A glutamate sat on a helix of the MafI family immunity protein from Pseudomonas sp. M47T1, offering a charged hydrogen-bond acceptor beside a patch of aliphatic side chains. This surface was the target for an antibody Fv. All structures here were computed, and every binding effect is a prediction drawn from them, not a measurement.

Target sequence: MTVYDKIVLTFGRKFEGRLLPEILEGAMNYVGHGEARLAFEILCDHIAEHDVVITLAEYNEAIILAEEMGSNFEELPFVYIRKNLVVD

Starting antibody: VH: EVQLLESGGGLVRPGGSLRLSCAASEFSDDVLRMVWVRQAPGKGLEWVSAITILSGKIYYADSVKSRFTISRDNSKNTLYLQMNSLRAEDTAVYYCARLEVSETGLLLLWGRGTLVTVSS VL: QSVLTQPPSVSAAPGQKVAVSCSGSSSDLEYQIVSWYQQLPGTAPKLLIYDNNKRRSGIPDRFSGSKSGTSATLGITGLQTGDEADYYCGTVGYSSGKNVFGGGTRLTVL

Folding the sequences together gives this model.
Amino acid sequence: MTVYDKIVLTFGRKFEGRLLPEILEGAMNYVGHGEARLAFEILCDHIAEHDVVITLAEYNEAIILAEEMGSNFEELPFVYIRKNLVVD
Amino acid sequence: EVQLLESGGGLVRPGGSLRLSCAASEFSDDVLRMVWVRQAPGKGLEWVSAITILSGKIYYADSVKSRFTISRDNSKNTLYLQMNSLRAEDTAVYYCARLEVSETGLLLLWGRGTLVTVSS
Amino acid sequence: QSVLTQPPSVSAAPGQKVAVSCSGSSSDLEYQIVSWYQQLPGTAPKLLIYDNNKRRSGIPDRFSGSKSGTSATLGITGLQTGDEADYYCGTVGYSSGKNVFGGGTRLTVL
């Protein structure tokens, strides 16, 4: 298990109860195939598509992880994710 | 708790060079970024440079670009800051800091600092 | 000129309470997570509050953080002489890798 795998799995577990189990597991299964970056990107797409309520801390963690994964920030759905942001 | 230990500070003349080191007491898989922050005497905190652990992206404050180089040695869990062409305004305590992911959030954890004095 | 604005100083008597403010723009504060750091005289900064309002392990509950809009606040109740320090707000950088800090607030307990 790589450090990428651990970080993405830890982040993904935060959404248990906010995403259907099969949707969350579908994204996280890519971690087991050495595709942690893809798993993270799919998870972000699901958060946006399913209007998941997300905390400010989780939103900023996702931004940092996108940078760390080398994902193209502008191709990720952060504009849509922000619409359901809870600012505490 | 992990301790960050900076070293390599000292007195140097303008135009000189120093290399700072930052060693962690333990390896951690939860580190996202390592950061240099400095504090001039009697002044506030100024971000200097950062490196992302997973992607290796490097960032510098405009005030130090082209003069300072951040790097790390993964095998020794050590962060470096090579400082060249030093100026009096670079005089400061230099802190190593580490951004970690925990189950409860993102924590920026600080070392003890090392003093750099640039003086004639 | 710090991107995050803090008052230069605050003071209160032992046993009293105080609030330290931190303000910024929507992009520099409202949409960021805020941390608070304590710097006792002659020492390194120490993380007190992360994720806007969560206390680091070992920090007494008389320290609290809150955030609303473009303003964040560190609250300290039951002031002790040992609380006399500089307090900084800061954000974790996003797309730039930068950490942004306020200018700092000197707390005097008298």

Numbering runs sequentially along each chain. H: and L: mark the antibody's heavy and light chains, and unprefixed residues belong to the target. Each candidate was compared with the parent sequence, the best design up to that point.

## Candidate 1: CDR-H3

Given H:E103D + H:L106Y, predicted binding dropped. In the parent sequence, H:Glu103 grazed Lys14 and H:Leu106 rested on Glu61. The candidate had no reliable bound structure, so neither the shorter acid nor the bulkier ring could be singled out.

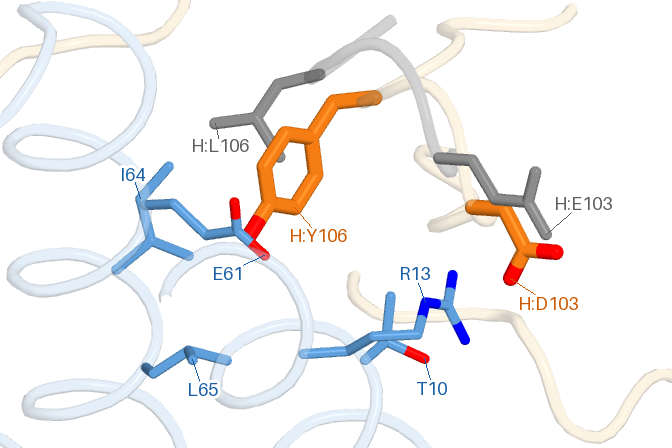
H:L106Y + H:E103D near Thr10, Arg13, Glu61, Ile64 and Leu65, with old side chains gray, new ones orange and target residues blue. These views use one predicted model apiece and draw its polar contacts as dashes; a bond that most other predictions lack is treated as absent in the text.

## Candidate 2: CDR-L1 and CDR-L3

The computed effect of L:I33V + L:Y94F on affinity was beneficial. L:Val33 kept isoleucine's packing on Leu56, Ala57 and Asn60 and added a backbone hydrogen bond to Asn60, perhaps because the smaller side chain allowed a closer approach. L:Phe94, lacking tyrosine's hydroxyl, touched Asn60 as well as Ile63. Both mutations were carried forward.

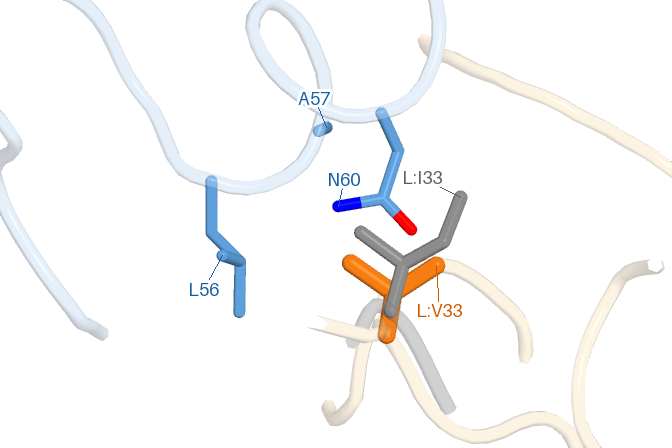
L:I33V beside Leu56, Ala57 and Asn60.

## Candidate 3: light position 32

With L:Q32R in place, the antibody plausibly bound better in the model. Arginine only brushed Leu56 and Asn60, as glutamine had, so direct contacts did not explain the gain, though a positive charge may suit this acidic target. The mutation joined the parent sequence.

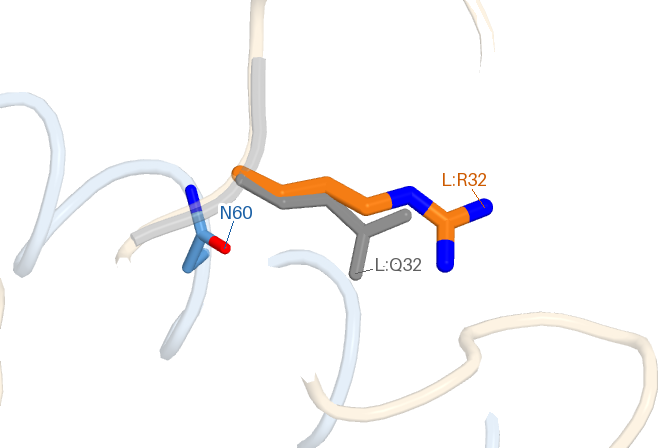
L:Q32R near Asn60.

## Candidate 4: three charged residues

With H:D29G + H:R33L + L:D51N introduced, predicted affinity fell. Glycine gave up the salt bridge from H:Asp29 to Lys6, and leucine those from H:Arg33 to Glu67 and Glu68. L:Asn51 scarcely reached Ala57, against which the aspartate had packed. Lost charge pairing was a likely cost, and the parent sequence was retained.

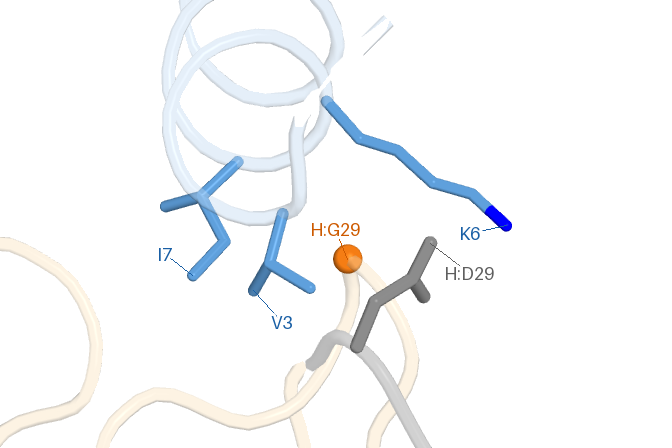
H:D29G near Val3, Lys6 and Ile7.

## Candidate 5: light position 33

Given L:V33L, modelled binding dropped sharply. Leucine still packed on Leu56, Ala57 and Asn60, but the backbone hydrogen bonds to Asn60 from both this residue and L:Tyr31 disappeared. Valine and isoleucine branch next to the backbone, whereas leucine carries its bulk farther out and may have pushed the loop away.

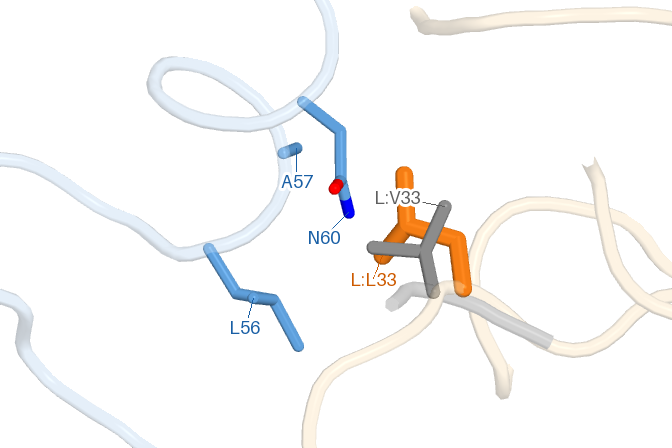
L:V33L against Leu56, Ala57 and Asn60.

## Candidate 6: heavy position 52

The expected effect of H:T52H on affinity was detrimental. Threonine had packed on Glu68, while histidine also hydrogen-bonded to it and reached Glu67. These added contacts did not account for the decline, although the ring may have been awkward to accommodate.

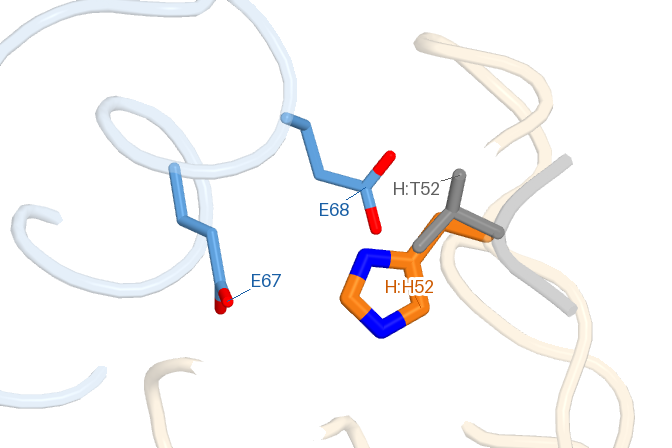
H:T52H beside Glu67 and Glu68.

## Candidate 7: CDR-H2 and CDR-L1

With H:L54R + L:Y31Q in place, the antibody was predicted to bind far worse. H:Leu54 had lain against Val3, Tyr4 and Glu68, and L:Tyr31 against Tyr59, Arg82 and Leu85. No dependable complex emerged. Placing polar side chains on two separate packing surfaces at once may have been too costly.

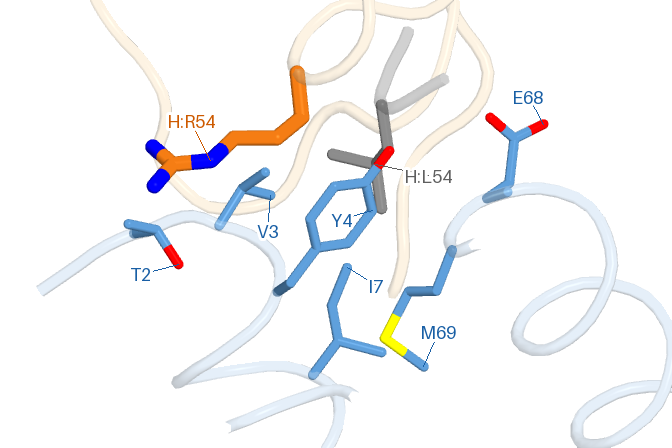
H:L54R among Val3, Tyr4, Ile7, Glu68 and Met69.

## Candidate 8: three loops

With H:D29G + H:L106I + L:V33A introduced, computed affinity fell steeply. The original residues had paired with Lys6, packed on Asn60 and Glu61, and covered Leu56, Ala57 and Asn60, respectively. Two were trimmed and one was rebranched, but the binding mode was too uncertain to show which mattered.

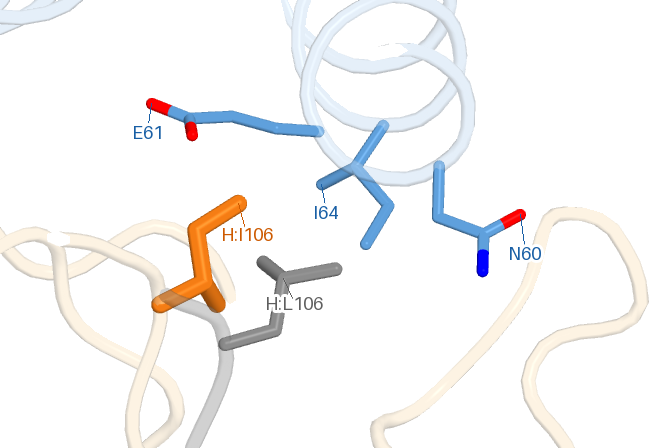
H:L106I near Asn60, Glu61 and Ile64.

## Candidate 9: CDR-H1, CDR-H3 and CDR-L3

Given H:D30L + H:M34E + H:L106M + L:V92Y, predicted binding rose. H:Leu30 packed on Lys6 and Ile7, where aspartate had by then no stable contact. Flexible H:Met106 kept leucine's contacts with Asn60 and Glu61 and extended to Ile64. Position H:34 remained off the interface, and L:Tyr92 touched Ile64 less than valine had. Added nonpolar packing was a plausible cause, though no mutation was isolated, and all four were carried forward.

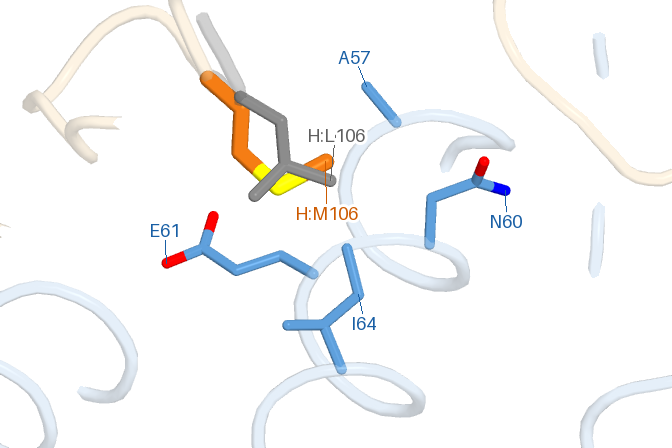
H:L106M alongside Ala57, Asn60, Glu61 and Ile64.

## Candidate 10: CDR-H1, CDR-H2 and CDR-L1

The modelled effect of H:D29Y + H:I53T + H:Y59I + L:R32M was detrimental to affinity. H:Tyr29 traded the Lys6 salt bridge for packing on Thr2, Val3 and Lys6, and H:Thr53 met Val3. H:Ile59 lost tyrosine's hydrogen bond to Glu67, while L:Met32 stayed peripheral. The new packing apparently did not repay the lost polar interactions, and the parent sequence stood.

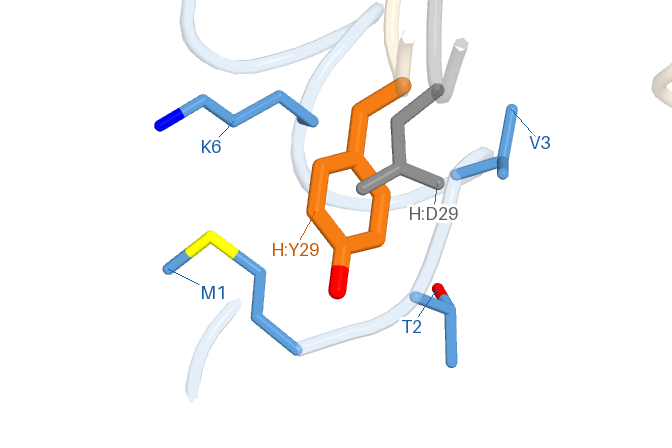
H:D29Y near Met1, Thr2, Val3 and Lys6.

## Candidate 11: heavy position 99

With H:L99F in place, the antibody plausibly bound worse in the model. Phenylalanine reached Ile64, whereas leucine had made no lasting target contact. However, H:Leu54 lost its backbone hydrogen bond to Tyr4 and its packing on Ile7 and Glu68, suggesting that the ring shifted the fit elsewhere.

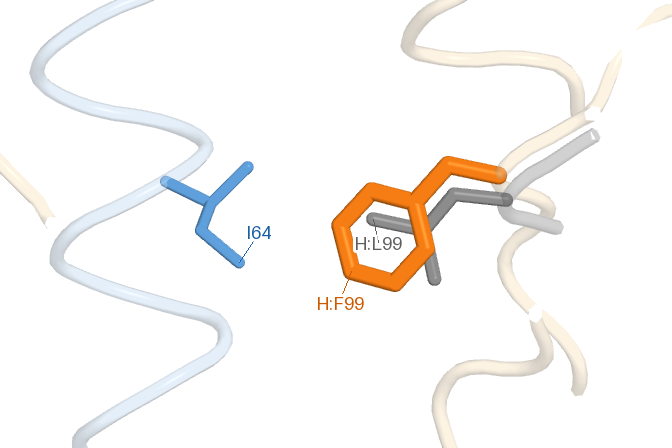
H:L99F beside Ile64.

## Candidate 12: CDR-H1 and CDR-H2

With H:L32N + H:T52H introduced, predicted affinity fell markedly. H:Leu32 had covered Ile7 and H:Thr52 had hydrogen-bonded to Glu68, but the candidate could not be placed with confidence. Histidine had already been unfavorable alone, and a polar amide facing Ile7 may have compounded the loss.

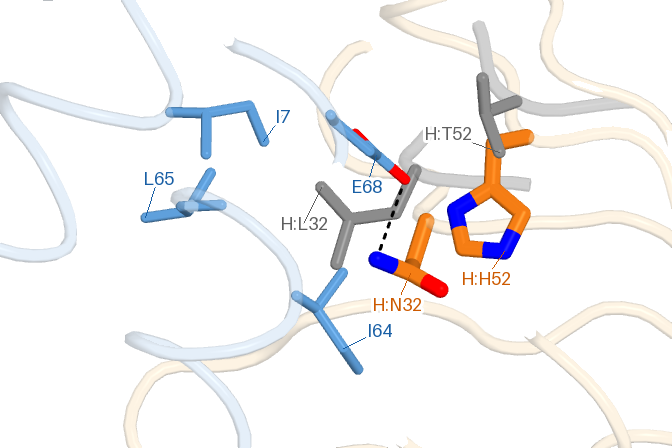
H:L32N + H:T52H near Ile7, Ile64, Leu65 and Glu68.

## Candidate 13: the tip of CDR-H2

Given H:L54D + H:S55R, computed binding stayed about level. H:Asp54 packed on and hydrogen-bonded to Tyr4 but gave up leucine's contacts with Val3, Ile7 and Glu68. H:Arg55 lost serine's hydrogen bonds to Glu68. A new salt bridge from H:Arg33 to Glu68 and packing by H:Leu32 and H:Ile53 may have compensated. The pair was not adopted.

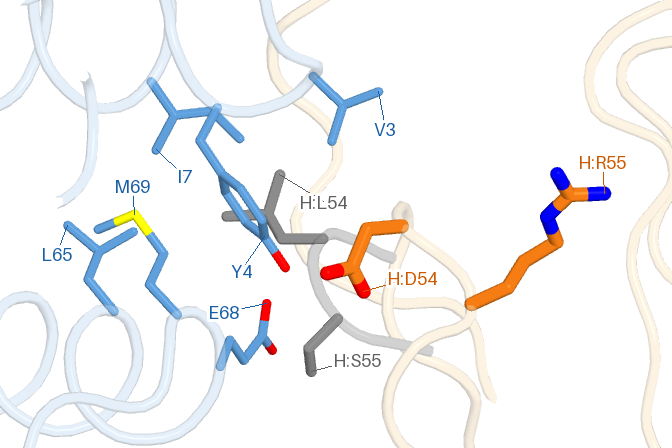
H:L54D + H:S55R near Val3, Tyr4, Ile7 and Glu68.

## Candidate 14: two tyrosines

No appreciable effect on affinity was expected from H:Y59T + L:Y31L. L:Leu31 let go of Leu56 but preserved the backbone hydrogen bond to Asn60 and the packing on Arg82, so neither required a ring. H:Thr59 lost the hydrogen bond to Glu67, which took H:Lys57 as its salt-bridge partner in place of H:Arg33. The parent sequence was unchanged.

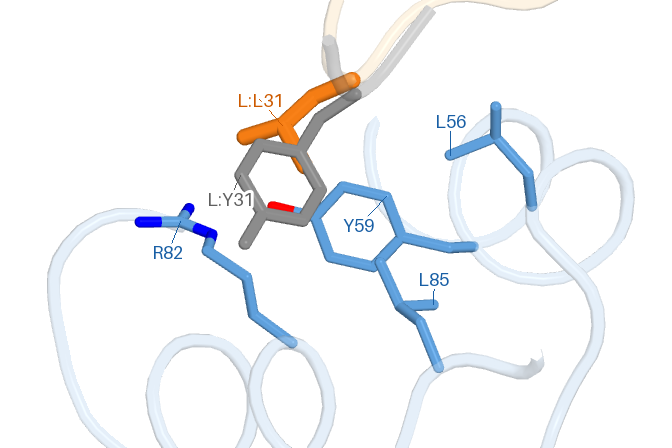
L:Y31L near Leu56, Tyr59, Arg82 and Leu85.

## Candidate 15: CDR-H2, CDR-H3 and CDR-L2

With H:T52S + H:V101L + L:N52S in place, the antibody was predicted to bind better. H:Ser52 kept the hydrogen bond to Glu68 with less bulk, H:Leu101 stayed on Glu61 but left Ile7, and L:Ser52 lost asparagine's faint contacts with Leu56 and Asp88. H:Lys57 took over Glu67 from H:Arg33 and H:Tyr59, and L:Lys67 packed on Leu56. These exchanges gave no clear explanation for the gain. All three mutations were carried forward.

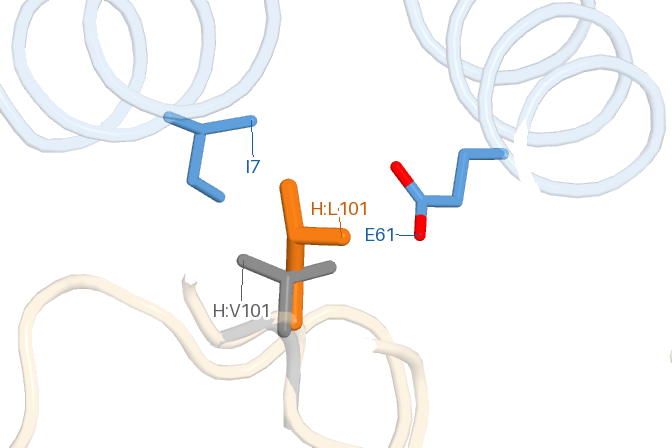
H:V101L near Ile7 and Glu61.

## Candidate 16: heavy position 54

With H:L54S introduced, modelled affinity fell. Leucine had spanned Val3, Tyr4, Ile7 and Glu68, whereas serine touched only Tyr4, and neighboring H:Ser55 lost its hold on Glu68. Leucine probably helped seat the loop, though the earlier H:L54D + H:S55R suggested that other arrangements could substitute.

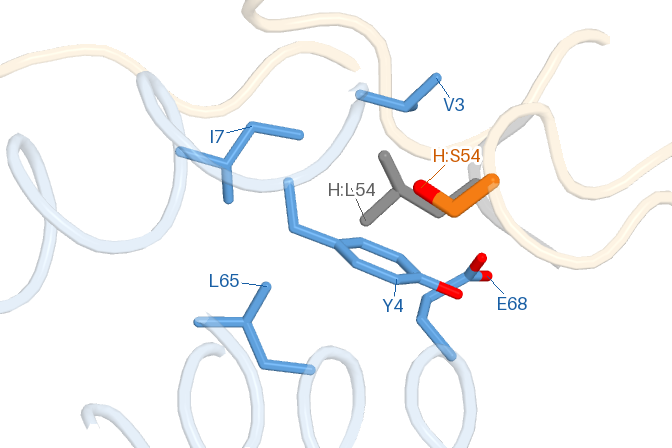
H:L54S among Val3, Tyr4, Ile7, Leu65 and Glu68.

## Candidate 17: CDR-H2, CDR-H3 and CDR-L3

Given H:L54V + H:G105S + L:F94R, predicted binding dropped heavily. H:Val54 no longer reached Val3 or Ile7, and H:Ser55 again released Glu68. H:Ser105, like glycine, only skimmed Lys14 and Glu61. L:Arg94 abandoned phenylalanine's packing on Asn60, Ile63, Ile64 and Phe73. Uncovering two nonpolar patches probably outweighed the salt bridges that H:Arg33 regained with Glu67 and Glu68.

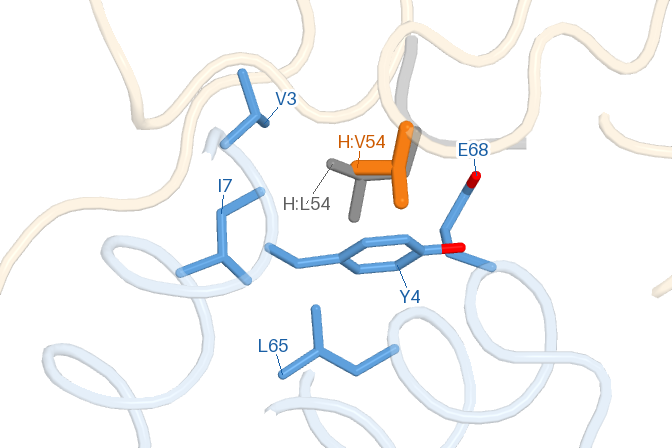
H:L54V near Val3, Tyr4, Ile7, Leu65 and Glu68.

## What the target preferred

Candidate 15 was the best overall, with a confidently modelled interface and far stronger predicted binding than the starting antibody. It combined the mutations of candidates 2, 3, 9 and 15.

Final antibody: VH: EVQLLESGGGLVRPGGSLRLSCAASEFSDLVLREVWVRQAPGKGLEWVSAISILSGKIYYADSVKSRFTISRDNSKNTLYLQMNSLRAEDTAVYYCARLELSETGMLLLWGRGTLVTVSS VL: QSVLTQPPSVSAAPGQKVAVSCSGSSSDLEYRVVSWYQQLPGTAPKLLIYDSNKRRSGIPDRFSGSKSGTSATLGITGLQTGDEADYYCGTYGFSSGKNVFGGGTRLTVL

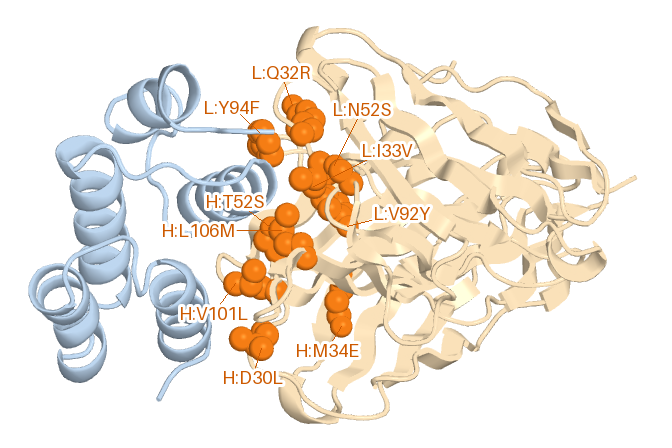
The final complex, with the target pale blue, the antibody pale orange and side chains that differ from the start as orange spheres.

The predictions favored nonpolar cover for two patches: leucines at H:30, H:32 and H:54 around Val3, Tyr4 and Ile7, and L:Phe94 with H:Met106 around Ile63, Ile64 and Phe73. Between the contacts on Asn60 and Leu56, they favored compact valine at L:33, with the backbones of L:31 and L:33 hydrogen-bonded to Asn60. Glu68 was best served by small hydroxyl side chains at H:52 and H:55, while Glu67 accepted a positive partner from either H:33 or H:57. Arginine at L:32 helped for reasons the contacts left open.

The predictions argued against leucine at L:33, histidine at H:52, phenylalanine at H:99 and serine at H:54. Less directly, because the mutations came in groups, they discouraged removing H:Asp29 near Lys6 or making H:32 or L:94 polar. Extra contacts alone did not raise predicted affinity, and larger side chains were best avoided where they disturbed the hydrogen bonds to Asn60 or Tyr4.